# Greasy Helices, Charged Rim: A Nanobody Interface Worked Through

## The chemical problem

A binding site that is oily in the middle and charged at the edge asks two things of a binder at once: nonpolar side chains that fit the centre, and polar or charged ones that find partners around it. The site studied here, on a polymerase beta nucleotidyltransferase domain-containing protein from Chloroflexota, was of this kind. The binder was a nanobody, a single antibody domain that makes contact largely through three loops, CDR1 to CDR3. All structures and outcomes below were computed; none was measured in an assay.

Target sequence: MPTIAPEALAHYRATARRHAKEREQALVAYRERAWAVAKAATTLLKATYGVERVVLFGSLARNESCFPHSDVDLVAWGLPEHLHYRVVAQLLDLDTSIAIDLLRGEELSERLQRRIAAEGVEL

Starting nanobody sequence: DVQLQASGGGSVQAGGSLRLSCVASQNISVNNAMGWYRQVPGSQRERVALIIADVILYAGSVEGRFTISRDNAKNSIYLQMNNLKPEDSAVYYCRALLIEDYWGQGTQVTVSS

Backbone model:
């Protein structure tokens, strides 16, 4: 059954390509926002909380294709344990569309320490 | 104790411009975050713009139209709002993020069609 005219098929394909391009551009934009949020978080941690060192790890650090809603994974050294809850609350308010996972470097397992050494990005 | 005073709101037609100001009662380091948030009744407060040292974040809905700036000599931050749209109508609050959070009382922005 030849149910689709050539012009209609061409229009459908052009629309599909446009939507795929829009999705790809949205992923790039998310990655750029996530990097900006990671840098803002690092400045807050160092300047306000006296953190000595921050490393980004996970999918953002590995330069993988990030799905929307991927976390920004950070580890910080020099953050007192009793302030962790407060700073996490402030970080979550930087951009409500981007979740931040913050670990204290002093509490990392050996396995996670090796992963961060292999893929981490110093901020 | 830090006090923040926001001003510069008002009524404007769509396409217009406004400049908000926020003055802190004391000096706040450029390495401490300051920013602008807005709230429409019945909604959560939304981050509009934030500045920490040389890092600036904008909400996607205002990027290219709004510009945050900081003048530490005057203990102030500003929000230049260009090409305003009715959906920008809200109460705008300034915030300082030290270990404690400090908020101004807000300034109303109303954009009519």
């Amino acid at each position: 059954m030849p149910t689709i005219a050539p012009e209609a098929l061409a229009h459908y394909r052009a629309t599909a390509r446009r939507h795929a391009k829009e999705r790809e551009q949205a992923l790039v934009a998310y990655r750029e926002r996530a990097w900006a949020v990671a840098k803002a978080a690092t400045t807050l941690l160092k300047a306000t909380y006296g953190v000595e060192r921050v490393v980004l790890f996970g999918s953002l650090a590995r330069n993988e294709s990030c799905f929307p809603h991927s976390d920004v994974d950070l580890v910080a050294w020099g953050l007192p344990e009793h302030l962790h809850y407060r700073v996490v609350a402030q970080l979550l308010d930087l951009d409500t569309s981007i979740a931040i996972d913050l670990l204290r470097g002093e509490e990392l397992s050996e396995r996670l320490q090796r992963r961060i050494a292999a893929e981490g990005v110093e901020l | 104790d830090v006090q923040l005073q926001a001003s510069g709101g008002g009524s404007v037609q769509a396409g217009g411009s406004l400049r908000l100001s926020c003055v802190a009662s004391q000096n706040i380091s450029v390495n401490n975050a300051m920013g602008w948030y807005r709230q429409v009744p019945g909604s959560q407060r939304e981050r509009v713009a934030l500045i920490i040292a040389d890092v600036i974040l904008y909400a996607g809905s205002v990027e290219g139209r709004f510009t945050i700036s900081r003048d530490n000599a005057k203990n102030s931050i500003y929000l230049q709002m260009n090409n305003l749209k009715p959906e920008d109508s809200a109460v705008y609050y300034c915030r300082a993020l030290l270990i404690e959070d400090y908020w101004g009382q807000g300034t109303q922005v109303t954009v009519s069609s």

Residues are numbered sequentially along each chain. On the target, A36, V37, A40, T43, L44 and A47 formed a mostly nonpolar helical surface. Around it lay K39, T48, Y49, R86, Q90, D93, L94 and D95.

In the starting model, the binder's I52, V55 and L57, all in CDR2, covered the nonpolar helix. Its R95 in CDR3 formed a salt bridge with target D93, and its framework R47 formed another with D95. In CDR1, N31 rested on A47 and N32 hydrogen-bonded to T48. The rest of CDR3 lay near Q90 and Y49. This design was the first current lead.

## D101G

According to the prediction, the D101G variant bound the target far worse than the current lead, which was kept. D101, in CDR3, had hydrogen-bonded to target Q90. With glycine there, the model could not settle on a reliable placement. Glycine has no side chain to offer Q90 a polar partner, which probably contributed to the fall.

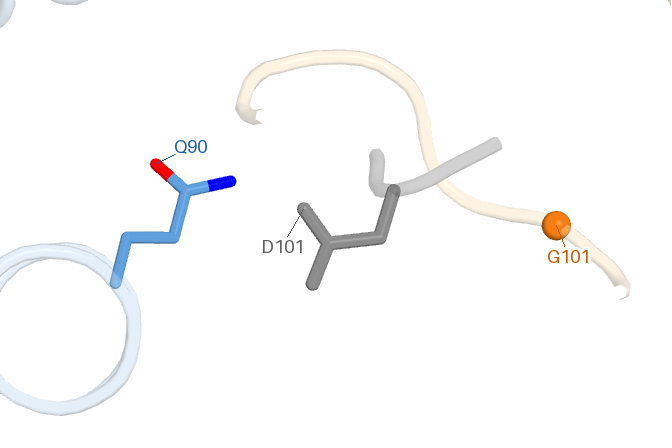
D101G near target residue Q90, with the variant laid onto the earlier design's pose; the old side chain is gray, the new one orange and the target's residues blue. Only one of the repeated predictions is pictured each time, with dashes for its possible hydrogen bonds; the text follows the consensus of the predictions, so the two can differ.

## I52Q and I99M

For I52Q with I99M, the model expected binding to fall by a large margin, and the current lead stayed in place. I52 in CDR2 had nestled against target A40, T43 and L44, while I99 in CDR3 had sat on Y49. Neither new residue could be placed dependably. Glutamine's polar side chain probably suited the oily helix poorly, but the pair was tested together, so the share of each mutation is unknown.

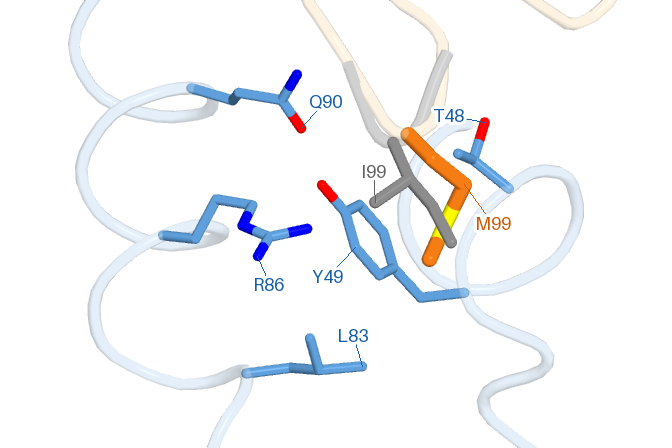
I99M and the surrounding target residues T48, Y49, L83, R86 and Q90.

## A53G and R95L

Now, when it came to A53G with R95L, predicted binding to the target got worse, and the lead was unchanged. A53 in CDR2 had made only slight contact with target T43, and glycine made none that lasted. In CDR3, R95 had paired with D93; L95 held no stable contact. N31 moved from A47 to T43, V55 gained contact with A36, and L57 gained contact with L94. These gains did not offset the loss in the model. Uncharged leucine cannot form a salt bridge with D93, a likely part of the cause, though A53G was not tested separately here.

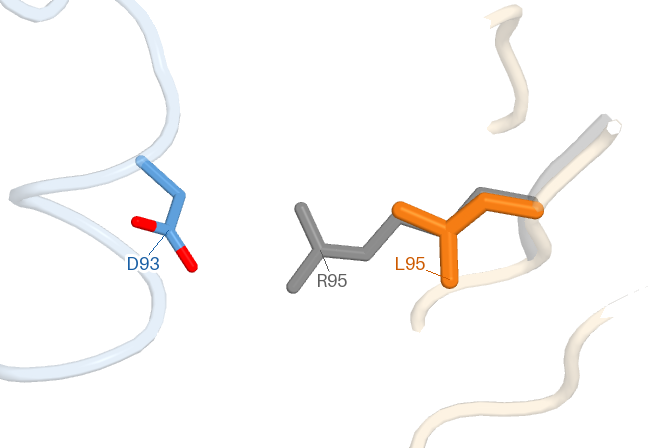
R95L beside target residue D93.

## L57R

Entry — L57R, binder against the target: a large predicted regression from the current lead, which was retained. L57, in CDR2, had packed against target A36 and A40. The model found no trustworthy position for the arginine variant. This was a single mutation, so the fall belongs to it. The likely reason is that a long, charged side chain replaced a nonpolar one against a nonpolar part of the helix.

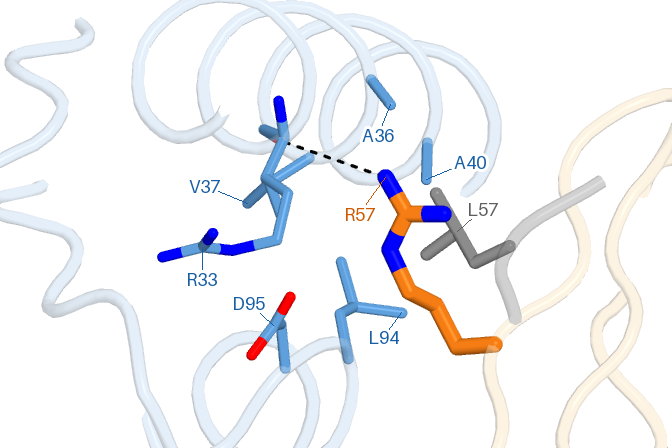
L57R with target residues R33, A36, V37, A40, L94 and D95.

## L97M and I99R

Predicted binding of this binder to the target, given L97M with I99R, rose, and the variant became the current lead. Both positions are in CDR3. L97 had only grazed target L44 and T48, whereas M97 packed against Q90. I99 had sat on Y49; R99 kept that contact, added T48, and used its side chain to hydrogen-bond to the T48 backbone. The backbone of R99 also hydrogen-bonded to target R86. Elsewhere, N31 reached T43, R47 packed against D95, and L50 touched L94. A long polar side chain at 99 could form a hydrogen bond that isoleucine's could not, which may have helped, but the two mutations were not separated.

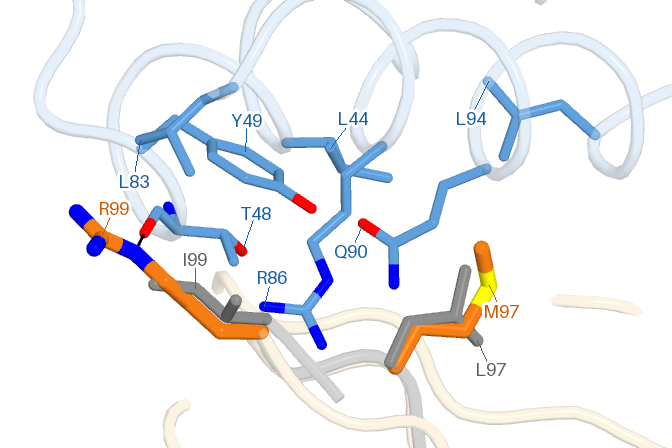
I99R and L97M among target residues L44, T48, Y49, L83, R86, Q90 and L94.

## M97F and D101E

According to the prediction, the M97F and D101E variant bound the target worse than the current lead, so M97 and D101 were kept. In CDR3, F97 did not lack contacts: it retained Q90 and added target L44 and D93. E101, however, lost the hydrogen bond that D101 had made to Q90, and R99 no longer packed against T48. Glutamate has the same charge as aspartate but is longer, so the change in length may have disturbed that contact. The pairing leaves the effect of M97F unresolved.

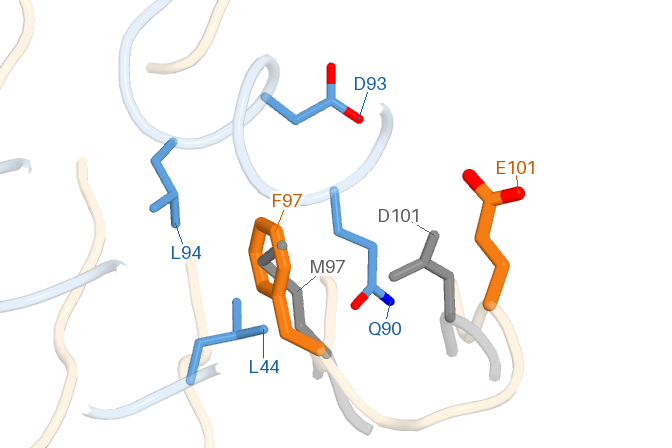
M97F and D101E with target residues L44, Q90, D93 and L94.

## I52S

For I52S, the model expected binding to fall far below the current lead, which stood. I52 in CDR2 had covered target A40, T43 and L44. S52 only brushed T43, although M97 gained contact with L44. Because I52S was the only mutation, the result isolates the position. Serine is smaller and more polar than isoleucine, and so probably filled this nonpolar surface poorly.

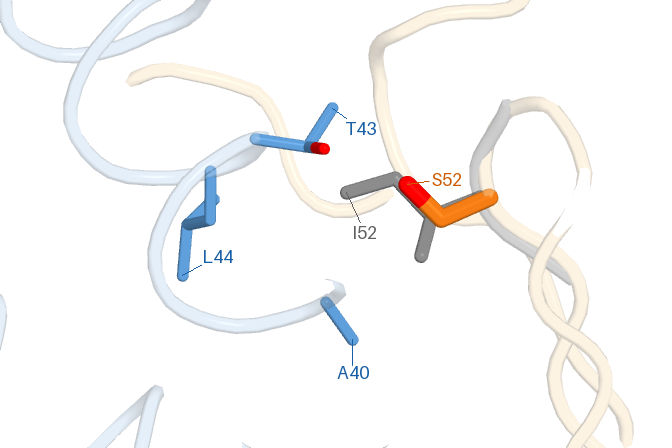
I52S over target residues A40, T43 and L44.

## N31S and I52N

Now, when it came to N31S with I52N, predicted binding to the target got far worse, and neither mutation was carried forward. N31 in CDR1 had packed against target T43, beside the A40, T43 and L44 surface covered by I52 of CDR2. The model gave no dependable placement for either replacement. Polar asparagine at 52 was probably a poor match for the nonpolar surface, in line with I52S. The contribution of N31S cannot be separated.

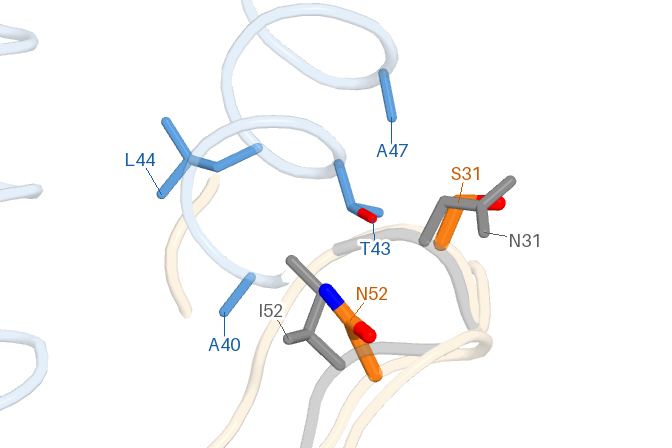
I52N and N31S near target residues A40, T43, L44 and A47.

## A53G and L98I

Entry — A53G with L98I, binder against the target: a predicted regression from the current lead, which remained. In CDR2, the slight contact between A53 and target T43 disappeared with glycine. In CDR3, the backbone of L98 had hydrogen-bonded to Q90; I98 lost that bond and only skimmed T48. M97 also lost Q90, and R99 lost its packing on T48. Leucine and isoleucine are alike in size and polarity, so simple side-chain chemistry does not explain why the loop's contacts changed.

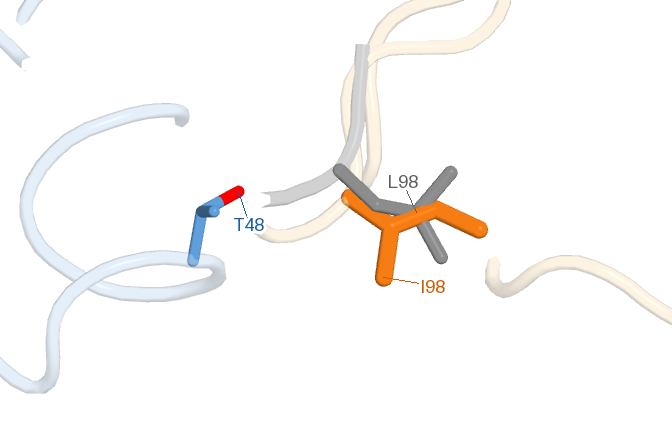
L98I beside target residue T48.

## I52F and V55I

Predicted binding of this binder to the target, given I52F with V55I, dropped sharply, leaving the lead unchanged. Both residues lie in CDR2. F52 kept target A40 and T43 but lost L44. V55 had touched A36, K39 and A40, and I55 kept only A40. N31 also lost T43, and L57 lost V37. Both replacements were larger than the originals, so crowding is a plausible reason, though the pair does not show which mutation mattered more.

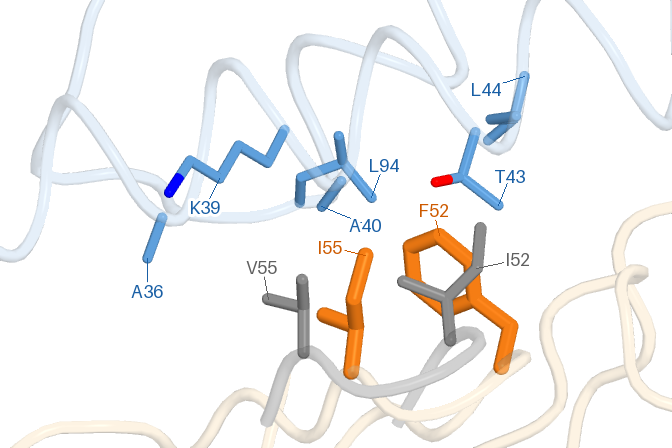
I52F and V55I against target residues A36, K39, A40, T43, L44 and L94.

## L57R and R95L

According to the prediction, the L57R and R95L variant bound the target far worse than the current lead, and both original residues were retained. L57 in CDR2 had packed against target A36, V37 and L94, while R95 in CDR3 had packed against D93 and formed a salt bridge with it. Neither new residue had a position the model could support. The pair put a charge where the surface was nonpolar and removed one facing an acid, a mismatch that probably contributed at both ends.

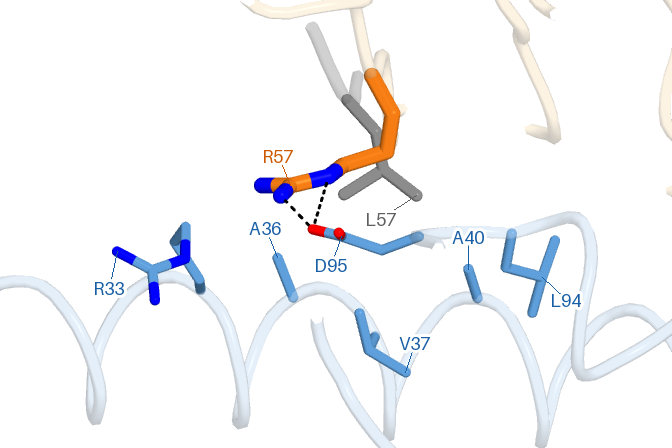
L57R with target residues R33, A36, V37, A40, L94 and D95.

## L50W

For L50W, the model expected binding to rise, and this variant became the current lead, adding W50 to M97 and R99. L50 in CDR2 had packed against target L94. W50 kept that contact, and its side chain also hydrogen-bonded to the backbone of D93. M97 gained contact with L44. As a single mutation, L50W can take the credit for the predicted gain. Tryptophan combines a large aromatic surface with the ability to hydrogen-bond, which likely suited a spot where nonpolar L94 adjoins D93.

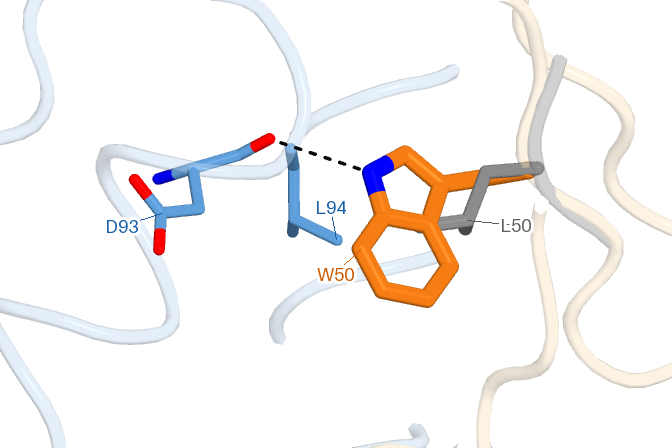
L50W beside target residues D93 and L94.

## M97T and L98S

Now, when it came to M97T with L98S, predicted binding to the target got far worse, and the lead kept M97 and L98. Both are in CDR3. M97 had packed against target L44 and Q90, and the backbone of L98 had hydrogen-bonded to Q90. With the replacements, the model had no reliable arrangement to offer. Threonine and serine are smaller and more polar than the residues they replaced, so lost nonpolar contact is a reasonable inference, but the two effects remain entangled.

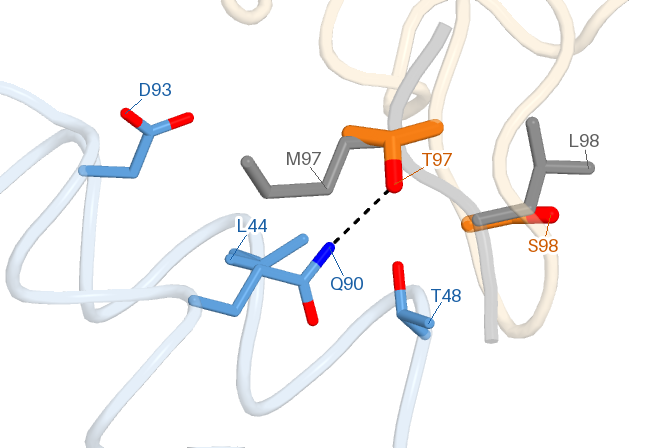
M97T and L98S near target residues L44, T48, Q90 and D93.

## N32D and R95P

Entry — N32D with R95P, binder against the target: a large predicted regression from the current lead, which was kept. N32 in CDR1 had hydrogen-bonded to target T48, and R95 in CDR3 had formed its salt bridge with D93. The model could not position either replacement with assurance. Proline has no charge with which to pair with D93, a probable part of the fall. What N32D did by itself is unknown.

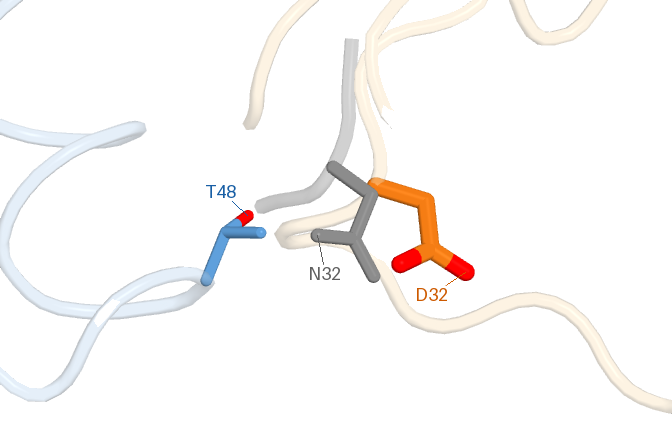
N32D beside target residue T48.

## N32H and I52V

Predicted binding of this binder to the target, given N32H with I52V, dropped steeply, and neither mutation was adopted. In CDR1, H32 lost the hydrogen bond that N32 had made to target T48. In CDR2, V52 still covered A40 and T43. W50 gained A40 but lost its hydrogen bond to the D93 backbone, while D101 gained one to Q90. N31 lost T43, and R47 no longer packed against D95. The loss at W50 may have contributed, but the contacts do not fully explain so large a fall.

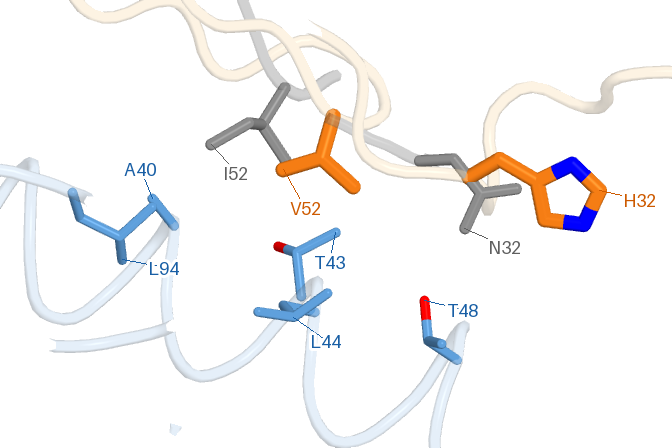
I52V and N32H with target residues A40, T43, L44, T48 and L94.

## R95K and R99K

According to the prediction, the R95K and R99K variant bound the target far worse than the current lead, which kept both arginines. Both positions are in CDR3. K95 preserved the salt bridge with target D93. K99 still packed against T48 but lost Y49 and the side-chain hydrogen bond to the T48 backbone. New hydrogen bonds from Y37 to D93 and from D101 to Q90 did not compensate in the model. Lysine kept the positive charge at both positions, so charge alone was evidently not enough.

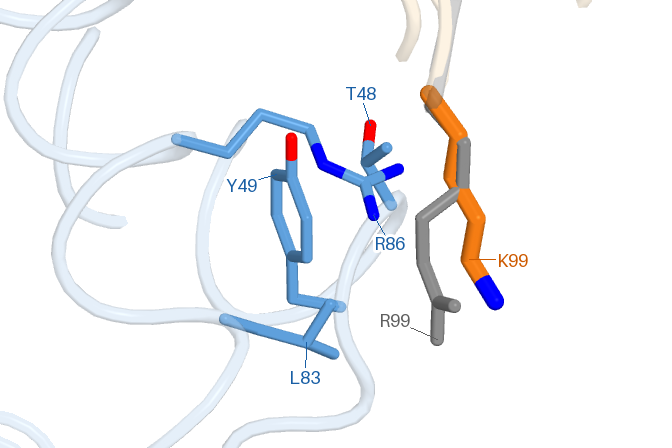
R99K near target residues T48, Y49, L83 and R86.

## N32Q and A53G

For N32Q with A53G, the model expected binding to rise, and the variant became the current lead, joining these mutations to L50W, L97M and I99R. In CDR1, Q32 gave up N32's hydrogen bond to target T48 and only lightly touched A47 and T48. In CDR2, G53 kept the slight contact A53 had made with T43. The framework residue Y37 gained a hydrogen bond to the D93 backbone, while M97 lost L44 and R99 lost its packing on T48. These mixed changes do not clearly explain the gain, and neither mutation can be credited separately.

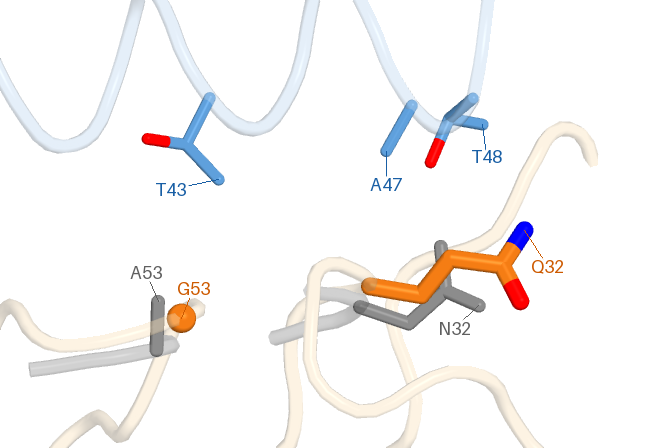
N32Q and A53G near target residues T43, A47 and T48.

## R99Q

Now, when it came to R99Q, predicted binding to the target stayed about where it was, and the current lead kept R99. Q99, in CDR3, reproduced the contacts of R99: a side-chain hydrogen bond to the T48 backbone, packing against Y49, and a backbone hydrogen bond to target R86. Glutamine is long and polar but uncharged, so a positive charge seemed unnecessary at this position.

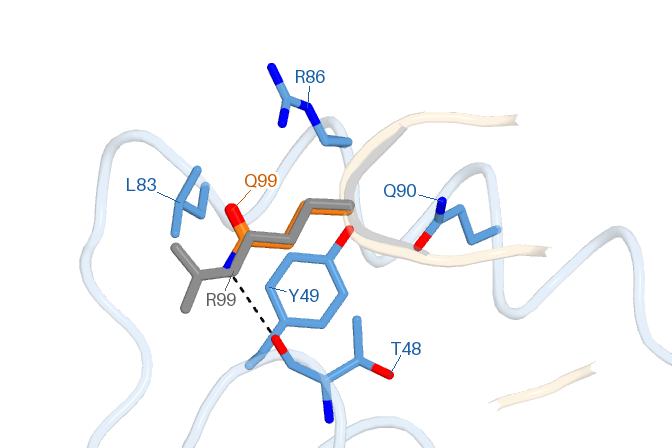
R99Q among target residues T48, Y49, L83, R86 and Q90.

## The final design

The best design overall was the lead carrying N32Q, L50W, A53G, L97M and I99R. It was predicted to bind far better than the starting nanobody, and the model was confident of its interface.

Final nanobody sequence: DVQLQASGGGSVQAGGSLRLSCVASQNISVNQAMGWYRQVPGSQRERVAWIIGDVILYAGSVEGRFTISRDNAKNSIYLQMNNLKPEDSAVYYCRAMLREDYWGQGTQVTVSS

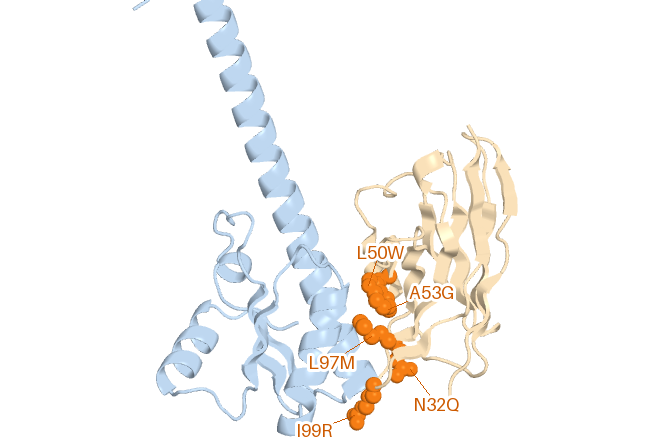
The whole final complex, with the target in pale blue, the binder in pale orange, and the side chains that differ from the start shown as orange spheres.

## What this target wants from a binder

The predictions favored a nonpolar CDR2 surface against the target's helix. Isoleucine was the best residue tried at 52: serine alone was far worse, and every other replacement failed in company with a second mutation. Leucine suited 57, where arginine alone was strongly disfavored. V55 was varied only alongside I52F, so the case for valine is weaker.

At the rim, arginine at 95 was favored opposite D93. Every variant that changed it was predicted to be worse, even with lysine preserving the salt bridge, though always with another mutation present. Tryptophan at 50 had clearer support, pairing contact with L94 and a hydrogen bond to the D93 backbone. R47, paired with D95, and E100, paired with R86 in the final model, were never varied, so their importance is only suggested.

In CDR3, position 99 favored a long side chain able to hydrogen-bond to the T48 backbone while resting on Y49; arginine and glutamine were about equal. Methionine at 97 and leucine at 98 belonged to the best design, but their separate contributions were not isolated. Aspartate at 101 was favored over glycine in the starting design, although its hydrogen bond to Q90 was absent from the final interface.

Positions 32 and 53 call for restraint. N32Q and A53G were favored together, yet A53G also appeared in weaker variants, and aspartate and histidine at 32 appeared only in poor pairs. Overall, the predictions advise against polar or charged side chains facing the nonpolar helix, and against assuming that matching charge alone will preserve an arginine's role.